The target was a bacterial polymerase beta nucleotidyltransferase domain-containing protein.

Target sequence: MASADGEIAVLWLYGSRAKNTATETSDYDLAVAFHTPEKRPLERRLRPELLAQHWRNQLDLAEDMLSVVDINQAPIPLAMVIIRTGRVLQVNDPLRLAREENRISSMWELDYQFHVRKFATSDTQEPDCGN

Starting minibinder sequence: SRRELEEFADILEEEGLDPDDFDDFPEMFDLFMEFMAARGGFGDPESAYEAFIDAWLAYRKRRRRQ

Co-folded model of the target and the binder:
């Protein structure tokens, strides 16, 4: 659906529908890169939810059937899952898509090294490792 | 499994964590890792995060039905 597309640089689908495991009752999990950042903090936080409400109304969907996340507000682990396992539905700005993929991949590589250390240390503490 | 997803969602709800508040995301992940450690854990962080995102999506959907 294109009615709000003037604001949207890139649209991704993720979750079960992107994995081809969806059923007729599966929800739509969407991610967006907006062309123009919203600088006012409350409006920035609400912007994805307002878009979600607009699309739910347009598609006659219940509140739990469609979600929108701003790719620039998503935690890096979520953003990485979106670009790795998701599907690009629309690209109005191909340069922006490339920039977001590069940013997320680069930040994930940094986070991955940090999280591997934290994950192994806190979760698998070996009380007698050489022992 | 769907049963494990419901159990985890119960834990998050008891802790009062909001799936739509990304400030809560690290705590939800830590609880997920603790939950899964009792159930075999994971071999690498990528698999852990993919499973966590699936669990987070399920919790978010449940919260919206309520």
């Amino acid at each position: 659906m294109a009615s709000a597309d003037g604001e949207i640089a890139v649209l991704w689908l993720y979750g079960s529908r992107a994995k081809n495991t969806a059923t007729e009752t599966s929800d739509y999990d969407l991610a967006v890169a907006f062309h123009t950042p919203e600088k006012r903090p409350l409006e920035r936080r609400l912007r994805p939810e307002l878009l979600a409400q607009h699309w739910r109304n347009q598609l006659d969907l219940a509140e739990d059937m469609l979600s929108v996340v701003d790719i620039n507000q998503a935690p890096i682990p979520l953003a990485m899952v979106i670009i790795r396992t998701g599907r690009v539905l629309q690209v109005n700005d191909p340069l922006r898509l490339a920039r977001e993929e590069n940013r997320i991949s680069s930040m994930w590589e940094l986070d991955y090294q940090f999280h591997v250390r934290k994950f192994a240390t806190s979760d698998t503490q070996e009380p007698d490792c050489g022992n | 499994s769907r049963r494990e997803l419901e159990e985890f969602a119960d834990i998050l709800e008891e802790e009062g964590l909001d799936p739509d508040d990304f400030d809560d995301f690290p705590e939800m992940f830590d609880l997920f890792m603790e939950f899964m450690a009792a159930r075999g854990g994971f071999g690498d962080p990528e698999s852990a995060y993919e499973a966590f995102i699936d669990a987070w999506l399920a919790y978010r959907k449940r919260r919206r039905r309520q």

Every structure and effect described here came from computational prediction of the interface, not from measurement.

The first mutant combined E4T, M33R and K61R. In the starting binder, E4 had no steady target contact, M33 lay against target F119, and K61 grazed target T25 and D27. Predicted affinity increased greatly, and this mutant became the parent. R61 formed a salt bridge with target D64, rested against D27 and hydrogen-bonded to the backbones of T25 and D64. R33 kept target F119 and bonded to the backbone of K118 despite their like charges, while T4 made no contact. Arginine's reach and multiple hydrogen-bond donors probably helped, though neither arginine was tested alone.

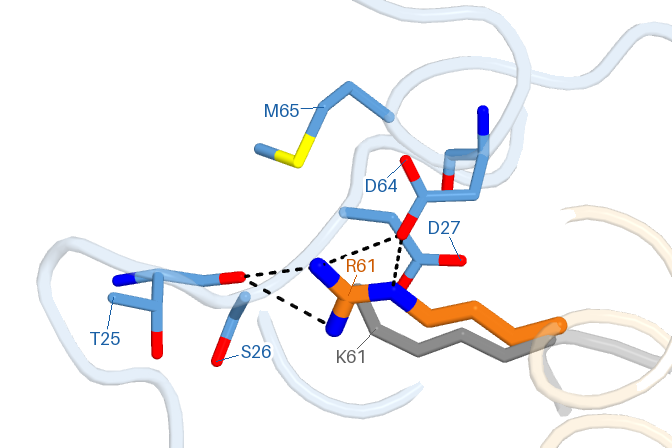
Binder K61R near target T25, D27 and D64, with the old side chain gray, the new one orange and target residues blue. These views use one predicted model apiece and draw its polar contacts as dashes; the discussion ignores those that don't recur across predictions.

D44S, A48L and I53V came next. Binder D44 had brushed target F119, A48 had sat against that ring, and I53 had touched target L78 and V81. Predicted affinity was essentially unchanged, so the parent stayed. V53 kept both hydrophobic partners, suggesting that a smaller branched side chain sufficed. S44 and L48 made no steady contact, and binder E46 left target W108.

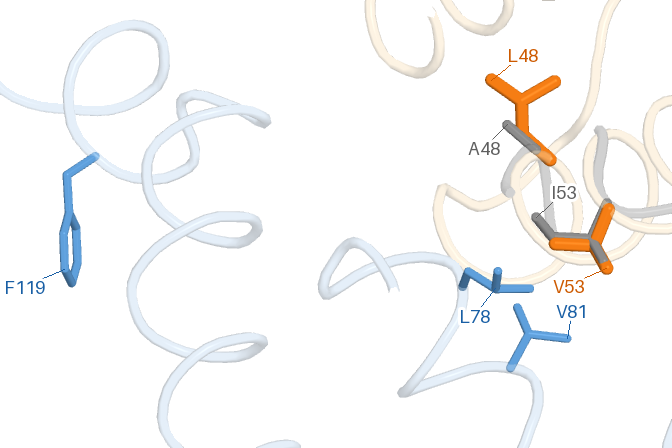
Binder I53V and A48L with target L78, V81 and F119.

I53V was then joined by A38E and P45L. Binder A38 had no target partner, whereas P45 met target Y112, H115, V116 and F119. Predicted affinity increased, and all three mutations were carried forward in the new parent. L45 exchanged target V116 for W108, V53 kept the isoleucine's contacts, and E38 touched nothing on the target. Binder Y49 lost target H115, and binder R33 no longer sat close to the charge of target K118. Leucine's fit among the aromatic rings was a plausible cause, though it was not isolated.

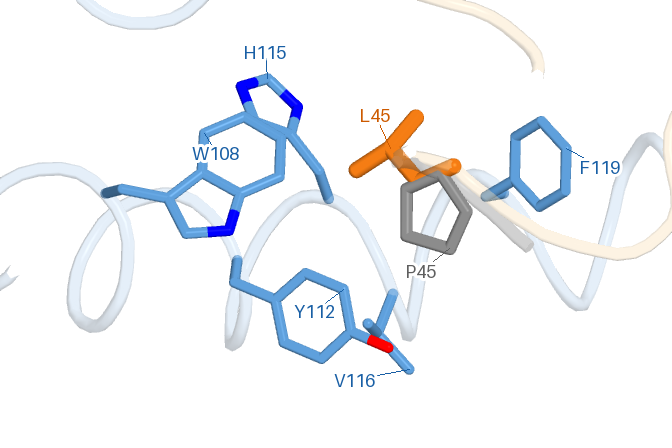
Binder P45L among target W108, Y112, H115, V116 and F119.

D44S and A48L returned with S47A. Binder D44 and A48 bordered target F119, and S47 had no steady contact. The result was a large decrease in predicted affinity, and the parent was retained. None of the new residues engaged the target, and binder R61 lost its bond to the backbone of target D64. Because D44S and A48L had been tolerated earlier, either S47A or the changed background, with L45 nearby, may have made the difference.

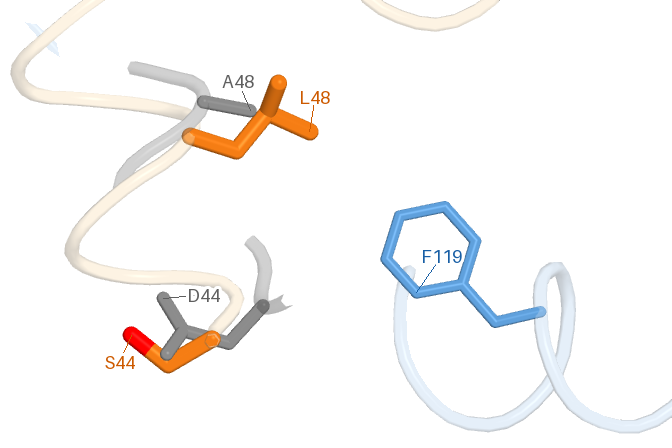
Binder A48L and D44S beside target F119.

R33I, R60V and R64D replaced three binder arginines. R33 had touched target F119 and hydrogen-bonded to S122, while R60 had paired with target D29 and bonded to S67. R64 had formed a salt bridge with target E49, near target R56 and D64. Predicted affinity fell sharply. The mutant could not be placed reliably, so its contacts were unknown. Removing positive charge and adding an aspartate opposite an acidic surface was a likely cause.

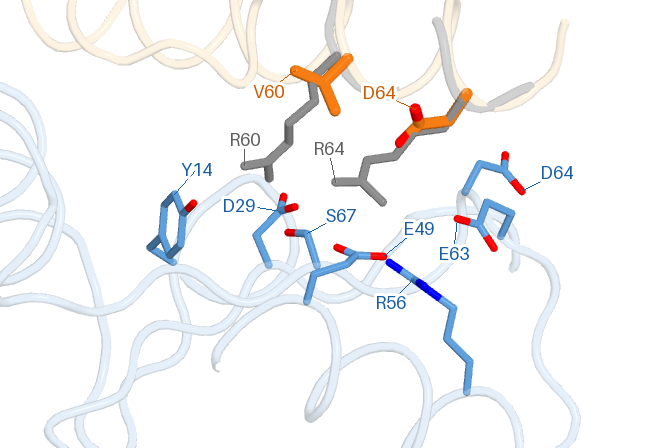
Binder R64D and R60V, laid onto the parent's pose, near target D29, E49, R56, D64 and S67.

Another mutant carried F22L, G40Y and R65Y. Binder F22 had nestled among target V69, Q73, A74, P75 and L78, G40 had skimmed target Q125, and R65 had paired with target D64. Predicted affinity decreased greatly, and no dependable binding arrangement emerged. Loss of the ring, loss of the salt bridge or replacement of a flexible loop glycine could each have contributed.

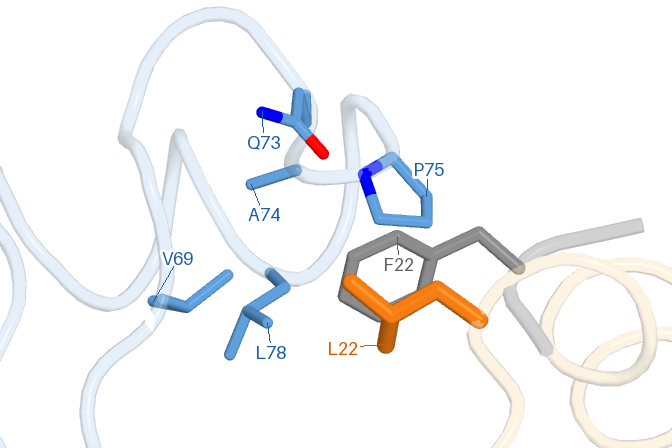
Binder F22L with target V69, Q73, A74, P75 and L78.

E46D, L57I and R60Y all lay in the binder's third helix. E46 had formed a salt bridge with target R84 and leaned on W108, L57 had contacted target Y14 and D29, and R60 had held target D29 and S67. A steep drop in predicted affinity followed, with the binder's position left uncertain. Tyrosine could not supply arginine's charge, and the two conservative mutations may have altered reach and packing.

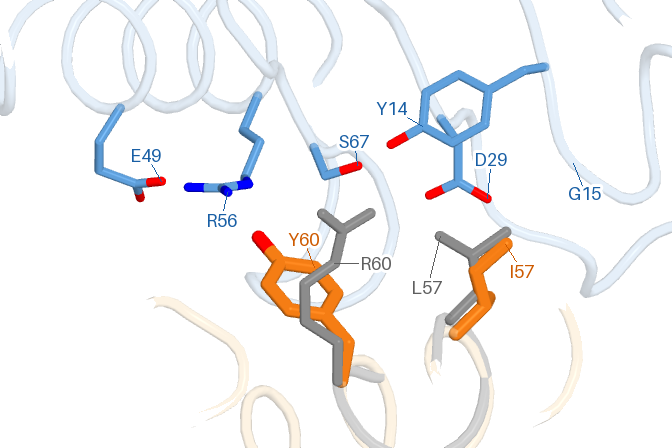
Binder R60Y and L57I, overlaid on the parent's pose, beside target Y14, D29 and S67.

F22L was next combined with L45P and E46F. This altered the binder's ring beside target P75, its leucine in the target's aromatic patch and its partner for target R84. Predicted affinity decreased substantially. L22 kept only target P75, and P45 reached only target W108 and Y112. F46 spread over target M80, V81, R84, T85 and W108 but gave up the salt bridge, and binder R61 let go of target D64. The new packing at position 46 apparently could not offset these losses.

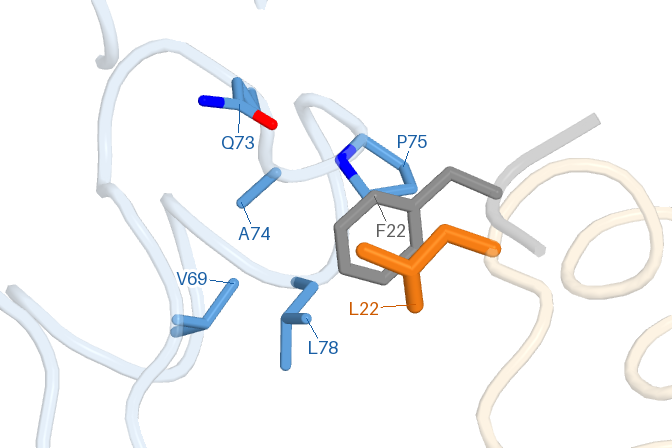
Binder F22L beside target V69, L78 and the loop residues Q73, A74 and P75.

F25I, F42T and G43Y changed the binder's second helix and the following loop. F25 had rested on target P75 and L78, while F42 and G43 had only glancing contact with target F119 and E126, respectively. This mutant lost much predicted affinity. I25 retained only target P75, neither loop residue made steady contact, and binder L45 lost target W108. Isoleucine was perhaps too short to cover the ring's footprint, although a reshaped loop could also have mattered.

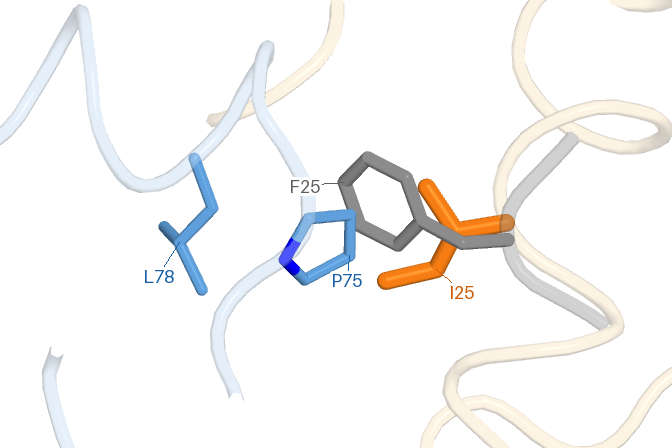
Binder F25I next to target P75 and L78.

R33K, F42Y and E46D were all conservative mutations. Binder R33 had engaged target F119 and S122, F42 had grazed F119, and E46 had met target R84 and W108. Predicted affinity decreased by a wide margin. K33 stayed on target F119 but lost S122 and sat near the like charge of K118, while Y42 settled against F119. D46 kept the salt bridge, yet both it and binder L45 lost target W108. Preserving charge thus seemed insufficient when length and shape changed.

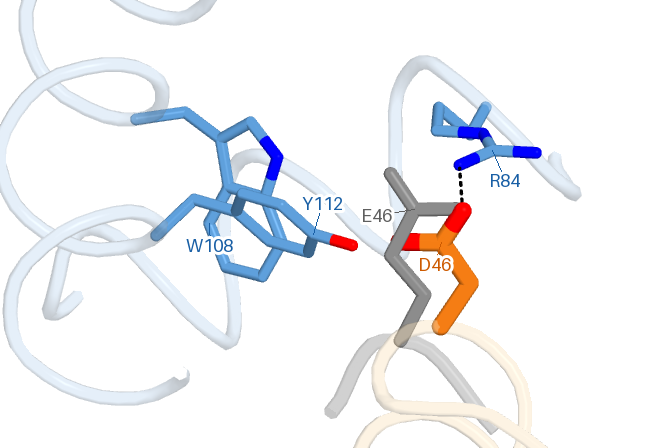
Binder E46D with target R84, W108 and Y112.

The next mutant held R33V, G41S and E50Q. In the parent, R33 bonded to target S122, G41 had no target contact, and E50 touched target T85. Predicted affinity dropped far below the parent's. V33 kept only target F119, binder L45 lost target W108, and binder R61 loosened its hold on target D64. New hydrogen bonds, from Q50 to target T85 and from binder Y49 to target D111 and H115, apparently did not compensate.

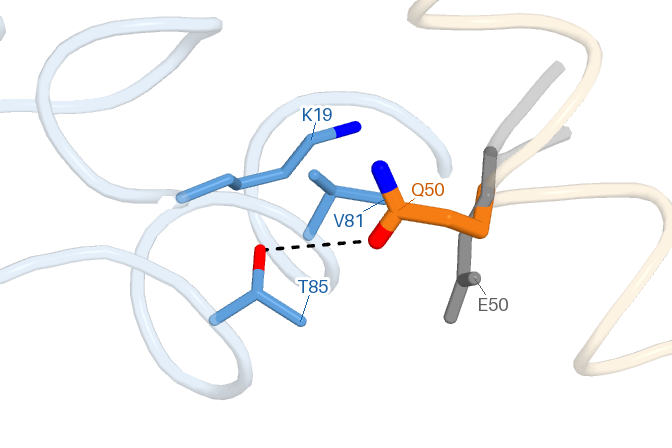
Binder E50Q near target K19, V81 and T85.

L45T, A48Y and R65N followed. Binder L45 had spanned target W108, Y112, H115 and F119, A48 had adjoined F119, and R65 had paired with target D64. There was a large decrease in predicted affinity. T45 reached only target Y112, Y48 remained on target F119, and N65 scarcely met target D64. A small polar residue probably suited the aromatic patch poorly, and the neutral amide could not replace a salt bridge.

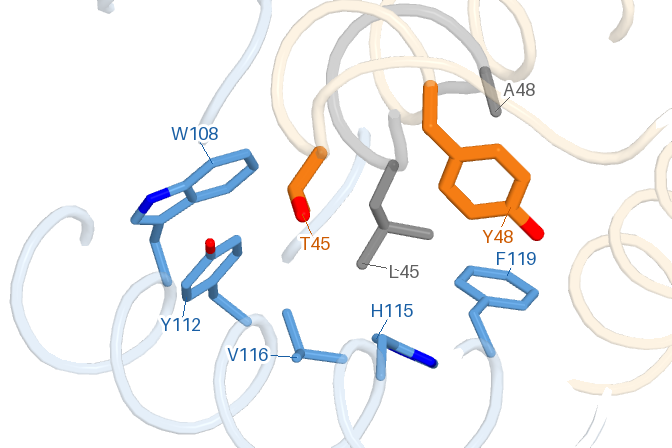
Binder L45T and A48Y facing target W108, Y112, H115 and F119.

D44L, W56Y and R60S were made together. Binder D44 had lightly touched target F119, W56 had covered target L78, and R60 had linked target D29 and S67. Predicted affinity fell steeply, and the modelled complex was too uncertain to assign contacts. Serine lacked the length and charge that arginine had offered target D29, though the smaller ring at position 56 may have added to the loss.

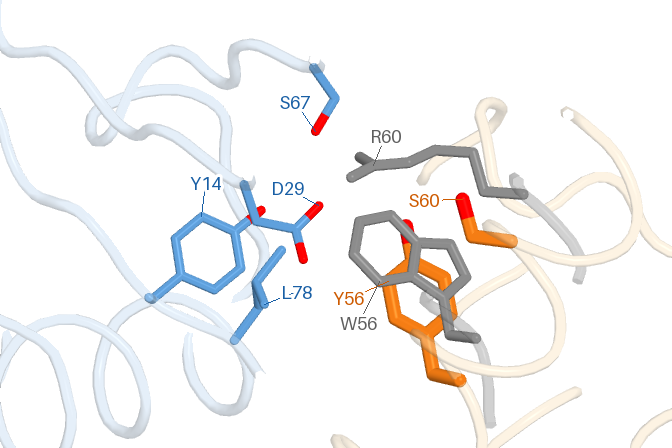
Binder R60S and W56Y with target Y14, D29, S67 and L78.

E46Q, A48V and R65N altered the binder's salt-bridge partners for target R84 and D64, along with its alanine beside target F119. Together they greatly decreased predicted affinity. Q46 only brushed target R84 and W108, N65 did the same at target D64, and V48 made no steady contact. Binder F22, F25 and L45 also lost some packing. The charge pairs may therefore have helped seat the wider interface.

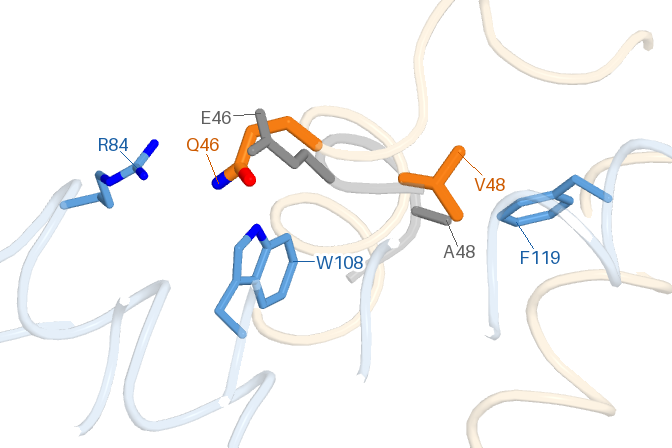
Binder E46Q and A48V near target R84, W108 and F119.

F25I and G43Y reappeared with Y49R. Binder F25 had contacted target P75 and L78, G43 had skirted target E126, and Y49 had lain against target P77 and W108. Predicted affinity decreased sharply, and no trustworthy placement was found. A charge probably fitted poorly where tyrosine had covered nonpolar surface, but the other two mutations had already featured in a large decrease.

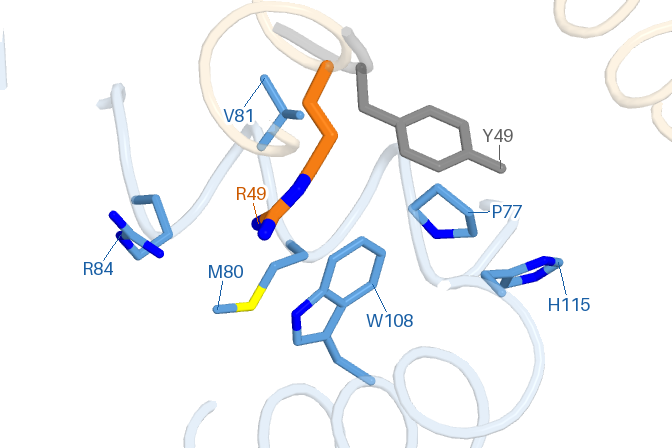
Binder Y49R, superimposed on the parent's pose, among target P77, M80, V81, R84 and W108.

G41S, L57M and R60I made up another mutant. Binder G41 had no partner, L57 lay on target Y14 and D29, and R60 bonded to target D29 and S67. Predicted affinity again dropped heavily, leaving the binding geometry unresolved. Valine, tyrosine, serine and isoleucine at position 60 had all accompanied this result. That pointed to a need for the arginine, although it was never replaced alone.

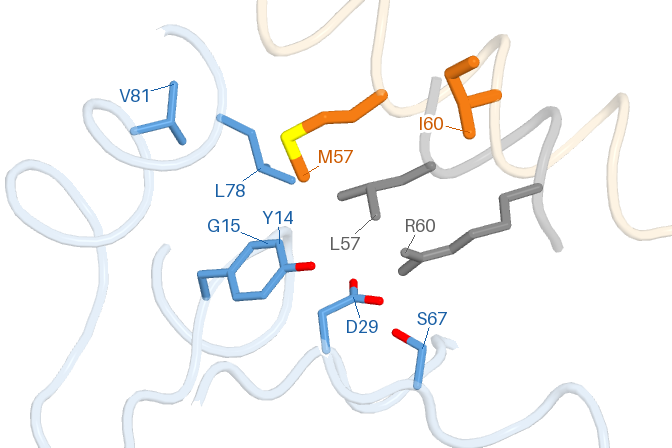
Binder L57M and R60I beside target Y14, D29 and S67.

R33S, D44F and L45Y changed three binder neighbors of target F119. R33 had also bonded to target S122, and L45 had reached target W108, Y112 and H115. The decrease in predicted affinity was large. S33 retained only target F119, F44 found no steady partner, and Y45 merely grazed target Y112. Tyrosine may have been too bulky or rigid for the space that leucine filled.

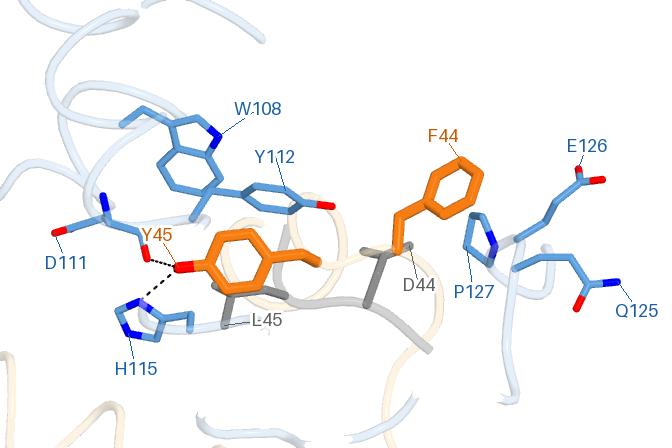
Binder L45Y and D44F near target W108, Y112, H115 and E126.

L45H, L57V and R61E were also combined. Binder L45 had occupied the aromatic patch, L57 had met target Y14 and D29, and R61 had engaged target T25, D27 and D64. Predicted affinity decreased greatly. H45 kept only target W108 and Y112, V57 hardly reached the leucine's partners, and E61 sat close to target D27 and D29. Charge repulsion and thinner packing were both likely contributors.

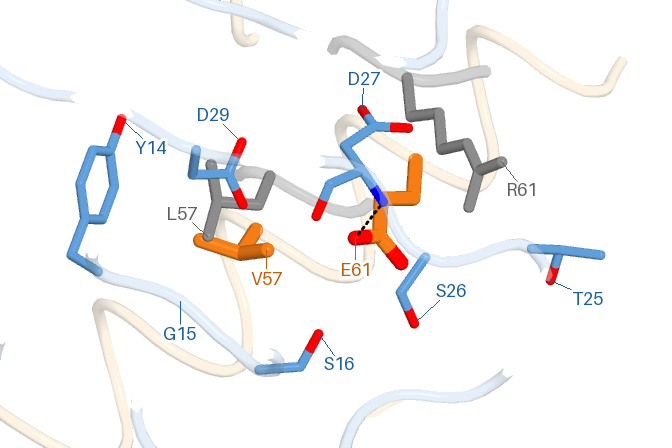
Binder R61E and L57V with target Y14, T25, D27 and D29.

The best design overall was the third mutant, which carried E4T, M33R, A38E, P45L, I53V and K61R. Its interface was modelled with confidence, and its predicted affinity was far above that of the starting binder.

Final sequence: SRRTLEEFADILEEEGLDPDDFDDFPEMFDLFREFMAERGGFGDLESAYEAFVDAWLAYRRRRRRQ

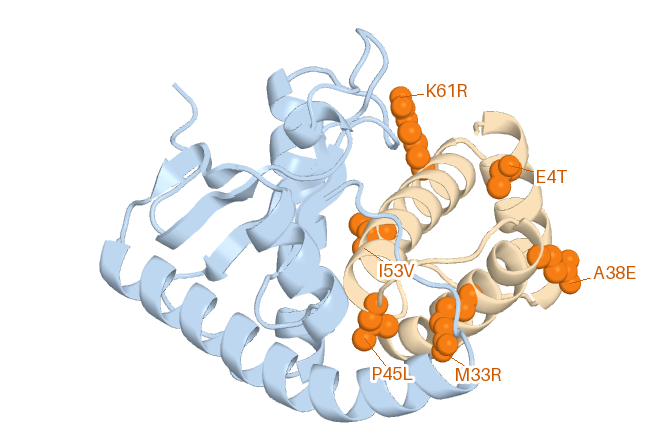
The whole final complex, with the target pale blue, the binder pale orange and side chains that differed from the start as orange spheres.

The predictions favored a binder with a hydrophobic center flanked by matched charges. Over the target surface around P75, P77, L78 and V81, that meant aromatic rings at binder F22, F25, Y49 and W56, with valine or isoleucine at position 53. Against target W108, Y112, H115 and F119, designs with leucine at binder position 45 fared better than those with proline, threonine, tyrosine or histidine. Nearby, the favored binder residues were E46, long enough to meet both target R84 and W108, a small A48, and R33 for target F119 and S122.

Opposite the target's acidic D27, D29, E49 and D64, the predictions favored arginines at binder positions 60, 61, 64 and 65, with the most consistent evidence for R60. They argued against neutralizing or reversing these charges, shrinking the central rings, shortening binder L57, or expecting a larger side chain to pack better. Since every mutant carried several mutations, these preferences remained inferences from combinations.